# Varying a minibinder against the LWR-salt protein

The binder covers a surface of the LWR-salt protein from Halobacteria made up of β-strands, their neighbouring loops and the end of a helix. This surface offers both nonpolar side chains and backbone groups that can form hydrogen bonds.

Target sequence: MNAAYVFRVQFRLDPASGVRTNPRSFETVVEVPADEPGEGDWLFFRNTLWRGEVNDDRYARELAEEWLSLPVESVSFSELRADEAYMEALRTEIAADLTLFNADSTREVLHKYLGSSIRIEDDS

Starting minibinder, 63 residues: SIRREPITFTVYATILGEPVEYRASVDPENPDNVTVERIYGPDSAEYREEAKQVVRDALEANR

Predicted structure:
């Protein structure tokens, strides 16, 4: 099973005096492999996202700066890209303890954190 | 590992007293490994290596 959180990351160069760059600001796509549900940092979505957006701009920038060896200006969330096997496993692990998410169903949990920003892809 | 696309941009500078323009390409995962392609100015290894260092400095200043 395969999944990744997809982010758009904006950063800016700070060239030395007398040096110019064009453009000076950039956007790159960062794909963060999603841990297997129930293992590692599988609660990443709960800690980082809200309604399909990053929940704390500063924290998201700090994470992105660790992912890139560059200063980050801003981060936006695009989607969780996952196959059906990953999504089934994720729903199973969420359902095992709904009280952890203050929600009444797995659908509510996924919408609360990921919004409508889930892209299902076949891996065949 | 995290997947990301290279950063590309044009650099305008004065190197060894001469105006230059270079197209730079940088892998965010390995930003010290800079590739440059001359657009304008003297064409030599010395100028290319100076242009790479100008790029590295611009990236490090934002760390």
């Amino acid at each position: 099973m395969n999944a990744a959180y997809v982010f758009r990351v904006q950063f800016r160069l700070d060239p030395a005096s007398g040096v110019r760059t064009n453009p000076r600001s950039f956007e790159t796509v960062v794909e963060v492999p999603a841990d297997e549900p129930g293992e590692g940092d599988w609660l990443f979505f709960r800690n980082t996202l809200w309604r399909g957006e990053v929940n704390d701009d500063r924290y998201a920038r700090e994470l992105a700066e660790e992912w890139l060896s560059l200063p980050v200006e801003s981060v936006s969330f695009s989607e969780l890209r996952a196959d059906e096997a990953y999504m089934e496993a994720l729903r199973t692990e969420i359902a095992a303890d709904l009280t952890l998410f203050n929600a009444d169903s797995t659908r509510e949990v996924l919408h609360k954190y990921l919004g409508s920003s889930i892209r299902i892809e076949d891996d065949s | 590992s995290i997947r990301r696309e290279p950063i590309t941009f044009t650099v305008y500078a004065t190197i060894l007293g001469e105006p230059v323009e270079y197209r730079a390409s940088v892998d965010p995962e390995n930003p010290d490994n800079v590739t440059v392609e001359r657009i304008y100015g003297p064409d030599s290894a010395e100028y290319r290596e100076e242009a790479k260092q100008v790029v590295r400095d611009a990236l490090e200043a934002n760390r």

Every structure and every change in binding described here is computed, not measured. Each mutant is made from, and compared with, the best design so far, called the parent. Mutations are always in the binder.

## Ala61→Arg

Ala61, in the binder's helix, just grazes target Asp14. What does a long, positively charged arginine do here?

Predicted binding is about the same. Arg61 forms a salt bridge with target Asp14, hydrogen-bonds to its backbone and touches target Ala16. The cost of ordering and desolvating arginine may offset these gains.

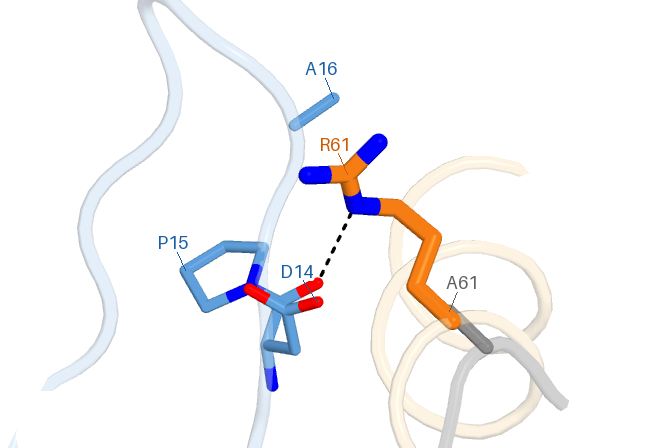
Ala61→Arg beside target Asp14, Pro15 and Ala16, with the old side chain gray, the new one orange and target residues blue. These views use one predicted model apiece and draw its polar contacts as dashes; the discussion ignores those that don't recur across predictions.

## Ser1→Met, Arg4→Lys and Phe9→Tyr

Ser1 brushes target Glu31 and Pro33, loop residue Arg4 rests on target Leu68, and strand residue Phe9 lies against target Leu13, Thr21 and Phe26. How do these mutations fare together?

The mutant ranks far lower and is dropped. It cannot be placed reliably on the target, so no contacts point to a culprit.

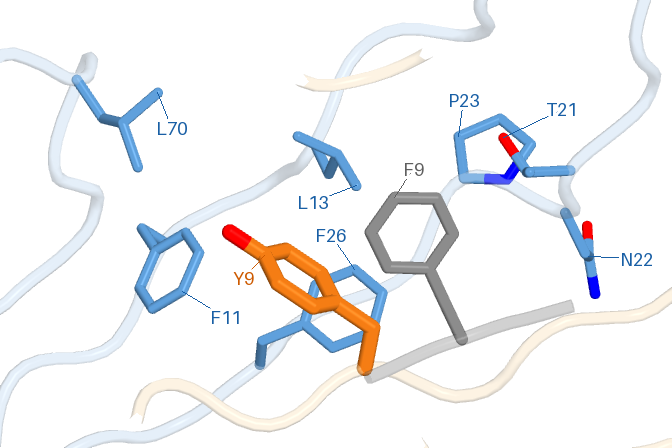
Phe9→Tyr among target Leu13, Thr21, Phe26 and their neighbours.

## Arg4→Ala

Arg4 leans on target Leu68. What happens when its side chain shrinks to a methyl group?

Predicted binding is much stronger, and this mutant becomes the parent. Ala4 itself makes only glancing contact, but binder Glu5 gains a backbone hydrogen bond and packing with target Val29, while binder Ile2 shifts from target Val30 to Val32. Removing bulk probably lets the loop settle along the target strand.

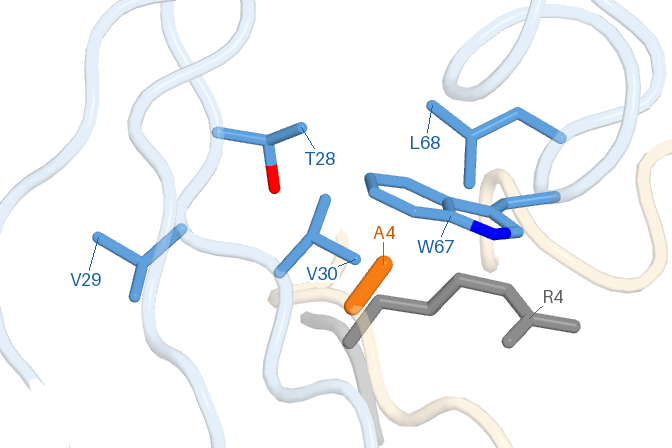
Arg4→Ala near target Thr28, Val29, Val30 and Leu68.

## Thr10→Leu

Strand residue Thr10 pairs with target Asn22, backbone to backbone. Does leucine alter the ranking?

The mutant ranks level with the parent. The hydrogen bond persists, as suits an interaction that uses no side-chain atoms.

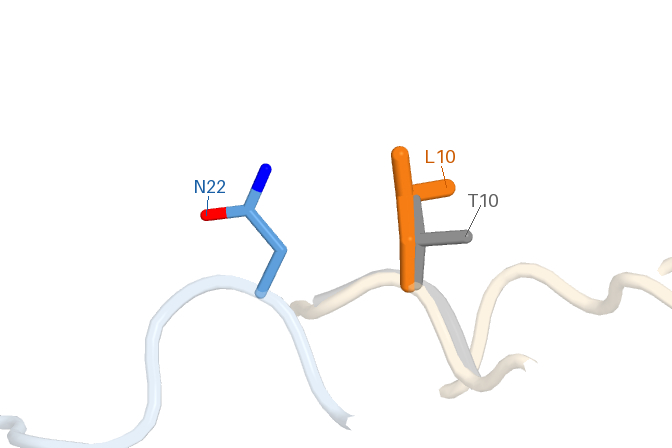
Thr10→Leu beside target Asn22.

## Val11→Phe

Val11, on the same strand, scarcely reaches target Val19, Arg20 and Thr21. What does an aromatic ring bring?

Predicted binding hardly moves. The ring packs against target Val19 and Thr21, but among other shifts binder Leu59 loses target Leu70, so gains and losses may cancel.

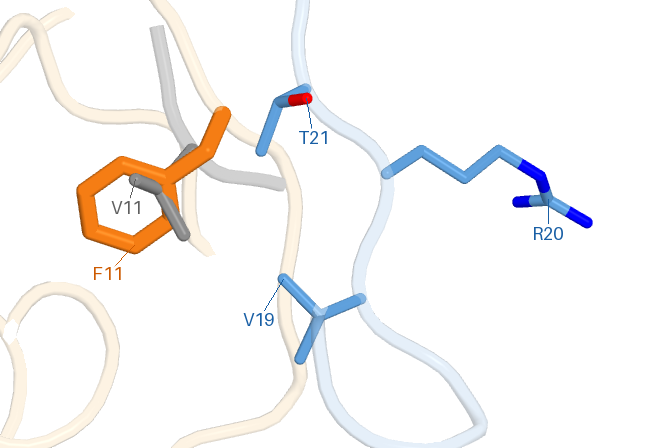
Val11→Phe with target Val19, Arg20 and Thr21.

## Glu5→Asp

The backbone of loop residue Glu5 hydrogen-bonds to target Thr28 and Val29, and the residue also packs against that valine. How does a shorter acid compare?

It ranks about equally. Asp5 loses the packing but keeps the hydrogen bonds, suggesting that the backbone matters most here.

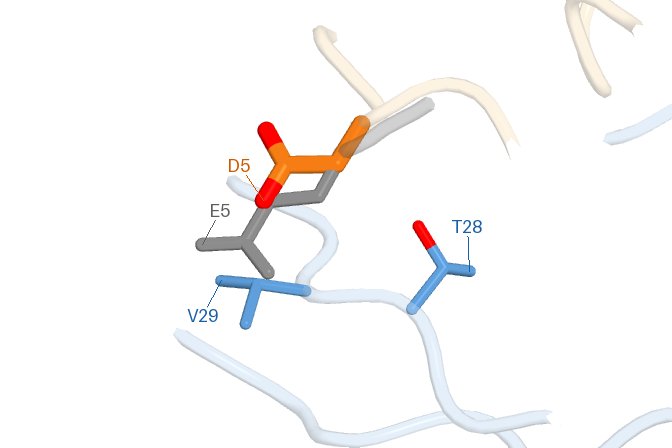
Glu5→Asp alongside target Thr28 and Val29.

## Phe9→Tyr

Phe9 sits against target Leu13, Thr21 and Phe26. What follows from adding only a hydroxyl group?

The mutation is predicted to impair binding severely. Tyr9 touches the same residues, so the contacts alone do not explain the drop. Plausibly, the hydroxyl fits poorly in this largely nonpolar site, which could also account for the earlier mutant containing Tyr9.

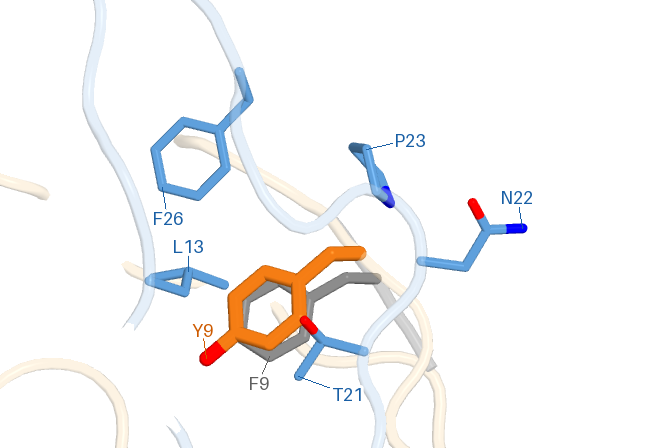
Phe9→Tyr with target Leu13, Thr21, Asn22, Pro23 and Phe26.

## Ala58→Tyr

Helix residue Ala58 touches target Pro15 and shares a backbone hydrogen bond with target Asp14. How does a much larger side chain fare?

The ranking is essentially unchanged. Tyr58 spreads across target Leu13 through Ala16, Val19 and Thr21, while binder Phe9 loses target Leu13. The ring may partly replace existing packing.

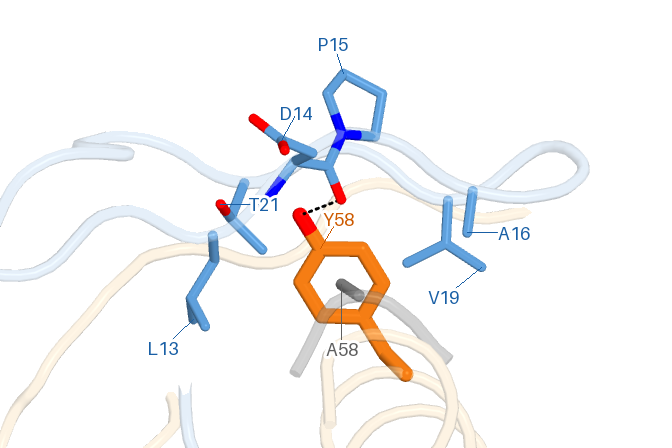
Ala58→Tyr near target Leu13 through Ala16, Val19 and Thr21.

## Glu29→Ile

Glu29, in a binder loop, makes slight contact with target Leu68. What comes of exchanging its charge for a branched hydrocarbon?

The mutant ranks far higher and is the new parent. Ile29 and binder Pro28 both pack against target Leu68, and binder Arg63 hydrogen-bonds to the backbone of target Ser69. Isoleucine likely covers the leucine without the cost of burying a carboxylate.

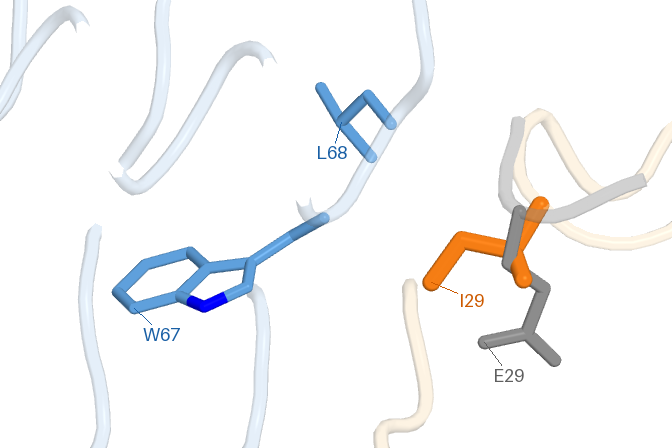
Glu29→Ile beside target Trp67 and Leu68.

## Arg3→Asn, Ala4→Val and Glu5→Ser

Arg3 makes a backbone hydrogen bond and a salt bridge with target Glu31. Ala4 skims target Thr28 through Val30 and Leu68, and Glu5 bonds to target Thr28 and Val29. What does rewriting this stretch do?

Predicted binding holds steady, and the parent stays. The backbone bonds survive, Val4 packs against target Thr28, Val30 and Leu68, and Ser5 adds hydrogen bonds. These gains may balance the lost salt bridge and some lost packing elsewhere.

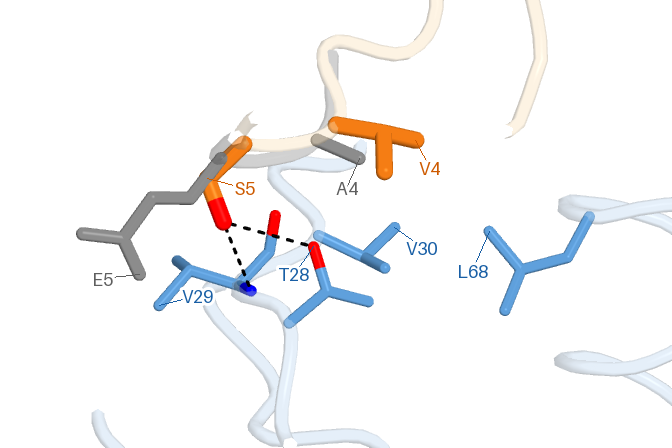
Glu5→Ser and Ala4→Val with target Thr28, Val29, Val30 and Leu68.

## Ala4→Gly, Tyr12→Ser and Asn62→Leu

Ala4 lightly touches the target's strand and Leu68, strand residue Tyr12 pairs with and packs against target Arg20, and helix residue Asn62 meets target Pro71. Where does this combination rank?

It ranks lower, although Ser12 keeps its contacts and Leu62 adds target Arg12, Leu13 and Asp14. Glycine may loosen the loop, or serine may support the strand less well, but no mutation is isolated.

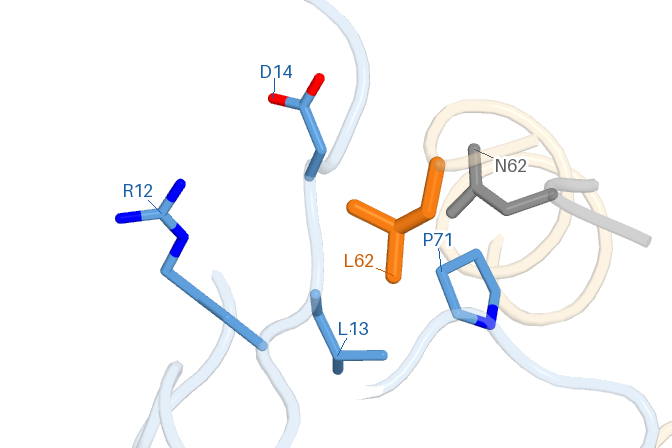
Asn62→Leu among target Arg12, Leu13, Asp14 and Pro71.

## Ser1→Leu

Ser1, at the tip of the chain, grazes target Glu31 and Pro33. Does a hydrophobic residue make a difference?

No clear change in binding is predicted. Leu1 stays just as loosely associated with those residues.

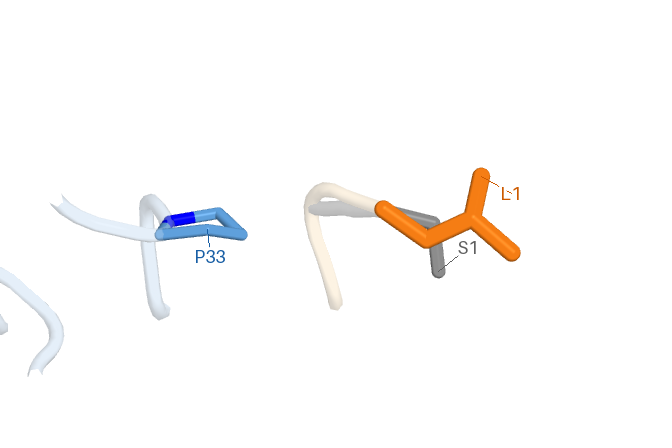
Ser1→Leu near target Pro33.

## Ser1→Met

The parent retains Ser1, at the fringe of target Glu31 and Pro33. What about the longer, more flexible methionine?

Mutant and parent rank alike. Met1 also makes only faint contact, perhaps because the terminus is mobile.

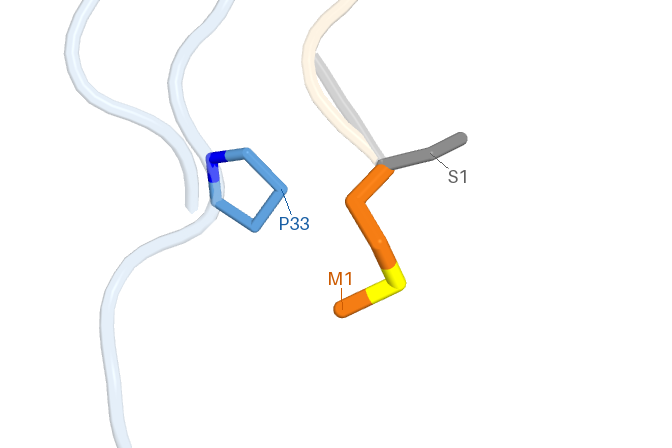
Ser1→Met near target Pro33.

## Arg3→Tyr, Ala4→Phe and Ile29→Phe

Arg3 pairs with target Glu31, Ala4 skims the target strand, and Ile29 covers target Leu68. How do aromatic rings serve at these positions?

Predicted binding is much weaker. Tyr3 gives up the salt bridge, Phe4 packs against target Val30, Trp67 and Leu68, and Phe29 finds no lasting contact. Binder Arg63 also leaves target Ser69. The rings at 4 and 29 may compete for space, though their effects cannot be separated.

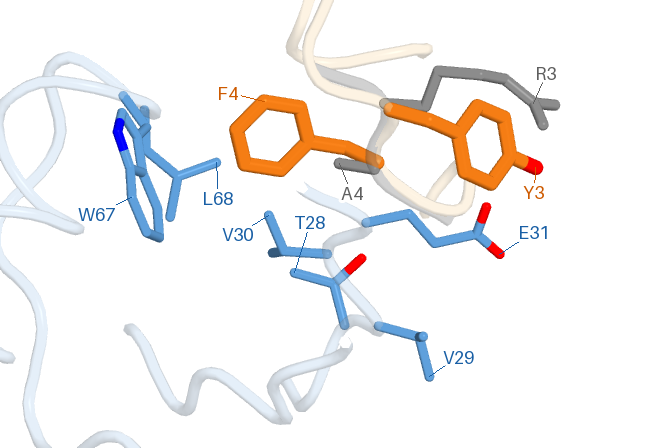
Ala4→Phe and Arg3→Tyr with target Val30, Glu31, Trp67 and Leu68.

## Phe9→Met, Leu59→Ile and Ala61→Arg

Phe9 contacts target Leu13, Thr21 and Phe26. In the helix, Leu59 also touches target Leu13, and Ala61 brushes target Asp14. What results from changing strand and helix together?

The combination is predicted to improve binding and becomes the parent. Met9 packs against target Thr21 and Phe26, and Ile59 spans target Leu13 and Leu70. Arg61 bonds to the backbone of target Asp14 and lies over target Pro15 and Ala16. Arg61 alone was neutral in the starting design, so nonpolar repacking may contribute, but the credit belongs to the set.

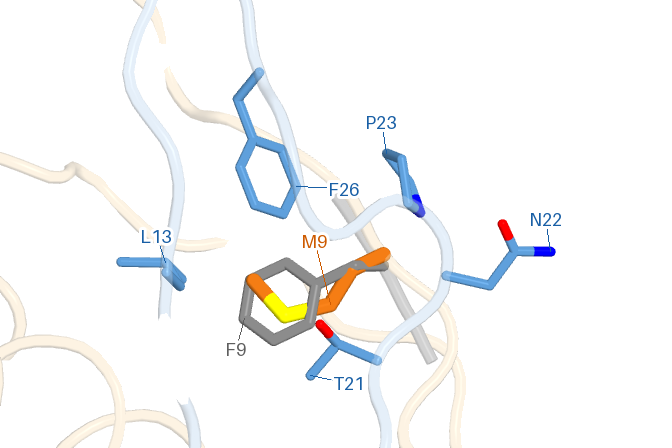
Phe9→Met among target Leu13, Thr21, Asn22, Pro23 and Phe26.

## Ser1→Leu

Ser1 still only brushes target Glu31 and Pro33. How does leucine behave in this parent?

The ranking stays much the same. Leu1 remains peripheral, again suggesting that this side chain contributes little.

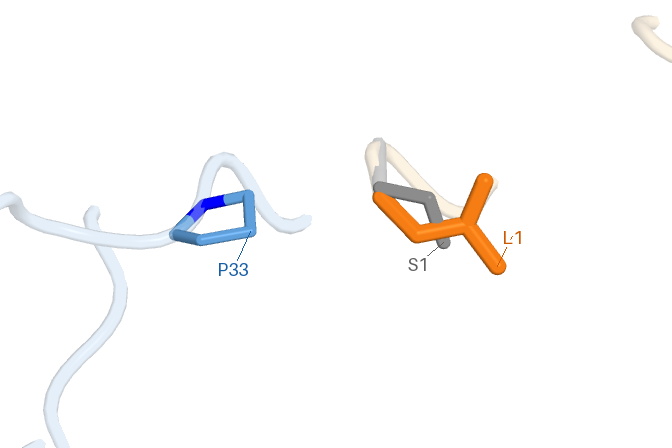
Ser1→Leu beside target Pro33.

## Arg61→Phe

Arg61 engages the target loop from Asp14 to Ala16. What is the effect of phenylalanine in its place?

Predicted binding is comparable, and the parent is kept. Phe61 merely grazes target Asp14, and the helix loses some packing, so the arginine's contacts appear dispensable.

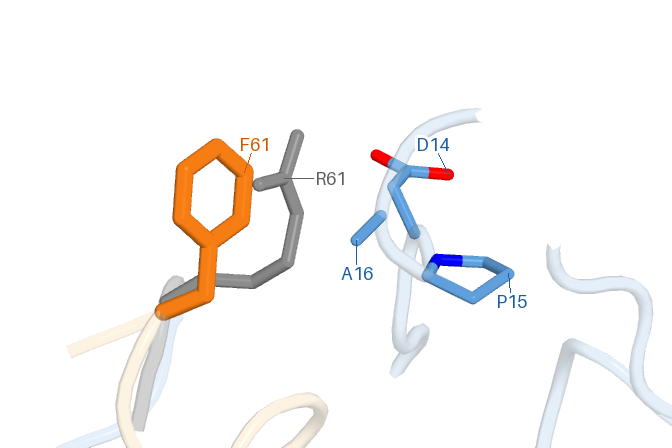
Arg61→Phe with target Asp14, Pro15 and Ala16.

## Pro28→Val

Loop residue Pro28 rests against target Phe11. How does valine compare with the rigid proline?

The mutant ranks about even with the parent. Val28 keeps that contact and adds target Leu70, which binder Arg63 loses, perhaps an even trade.

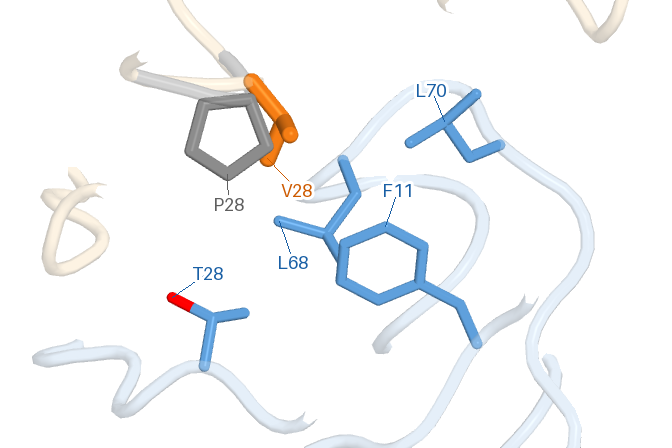
Pro28→Val near target Phe11, Thr28, Leu68 and Leu70.

## The top-ranked design and what the target favors

The best design carries Arg4→Ala, Phe9→Met, Glu29→Ile, Leu59→Ile and Ala61→Arg. It ranks far higher than the start, and its interface is modelled with confidence.

Final sequence: SIRAEPITMTVYATILGEPVEYRASVDPINPDNVTVERIYGPDSAEYREEAKQVVRDAIERNR

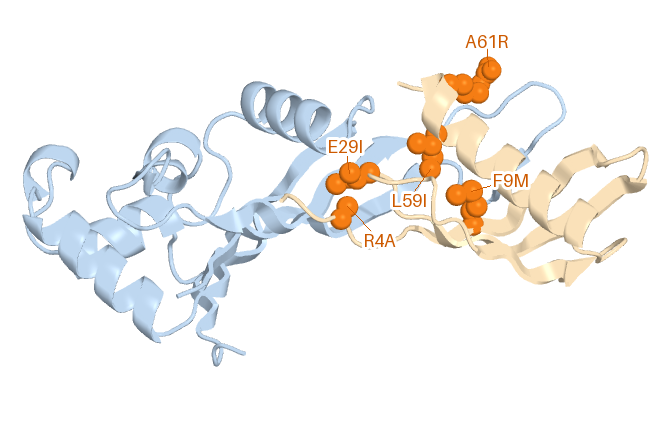
The whole final complex, with the target pale blue, the binder pale orange and side chains that differ from the start as orange spheres.

The predictions favor a binder whose backbone at positions 3, 5, 10 and 12 pairs with target Glu31, Val29, Asn22 and Arg20, respectively. Nonpolar side chains flank this pairing: binder Ile2 meets target Val32 and Trp67, binder Ile7 meets target Phe11 and Phe26, and binder Ile59 meets target Leu13 and Leu70.

The clearest predicted preferences in the binder are a small residue such as alanine at 4, an aliphatic one such as isoleucine at 29 to cover target Leu68, and methionine or phenylalanine at 9. The predictions argue against tyrosine at 9, arginine at 4 and glutamate at 29 and, less certainly, against glycine at 4 or aromatic rings at 4 and 29. Single substitutions tried at 1, 5, 10, 11, 28, 58 and 61 leave predicted binding about the same, even when they add contacts.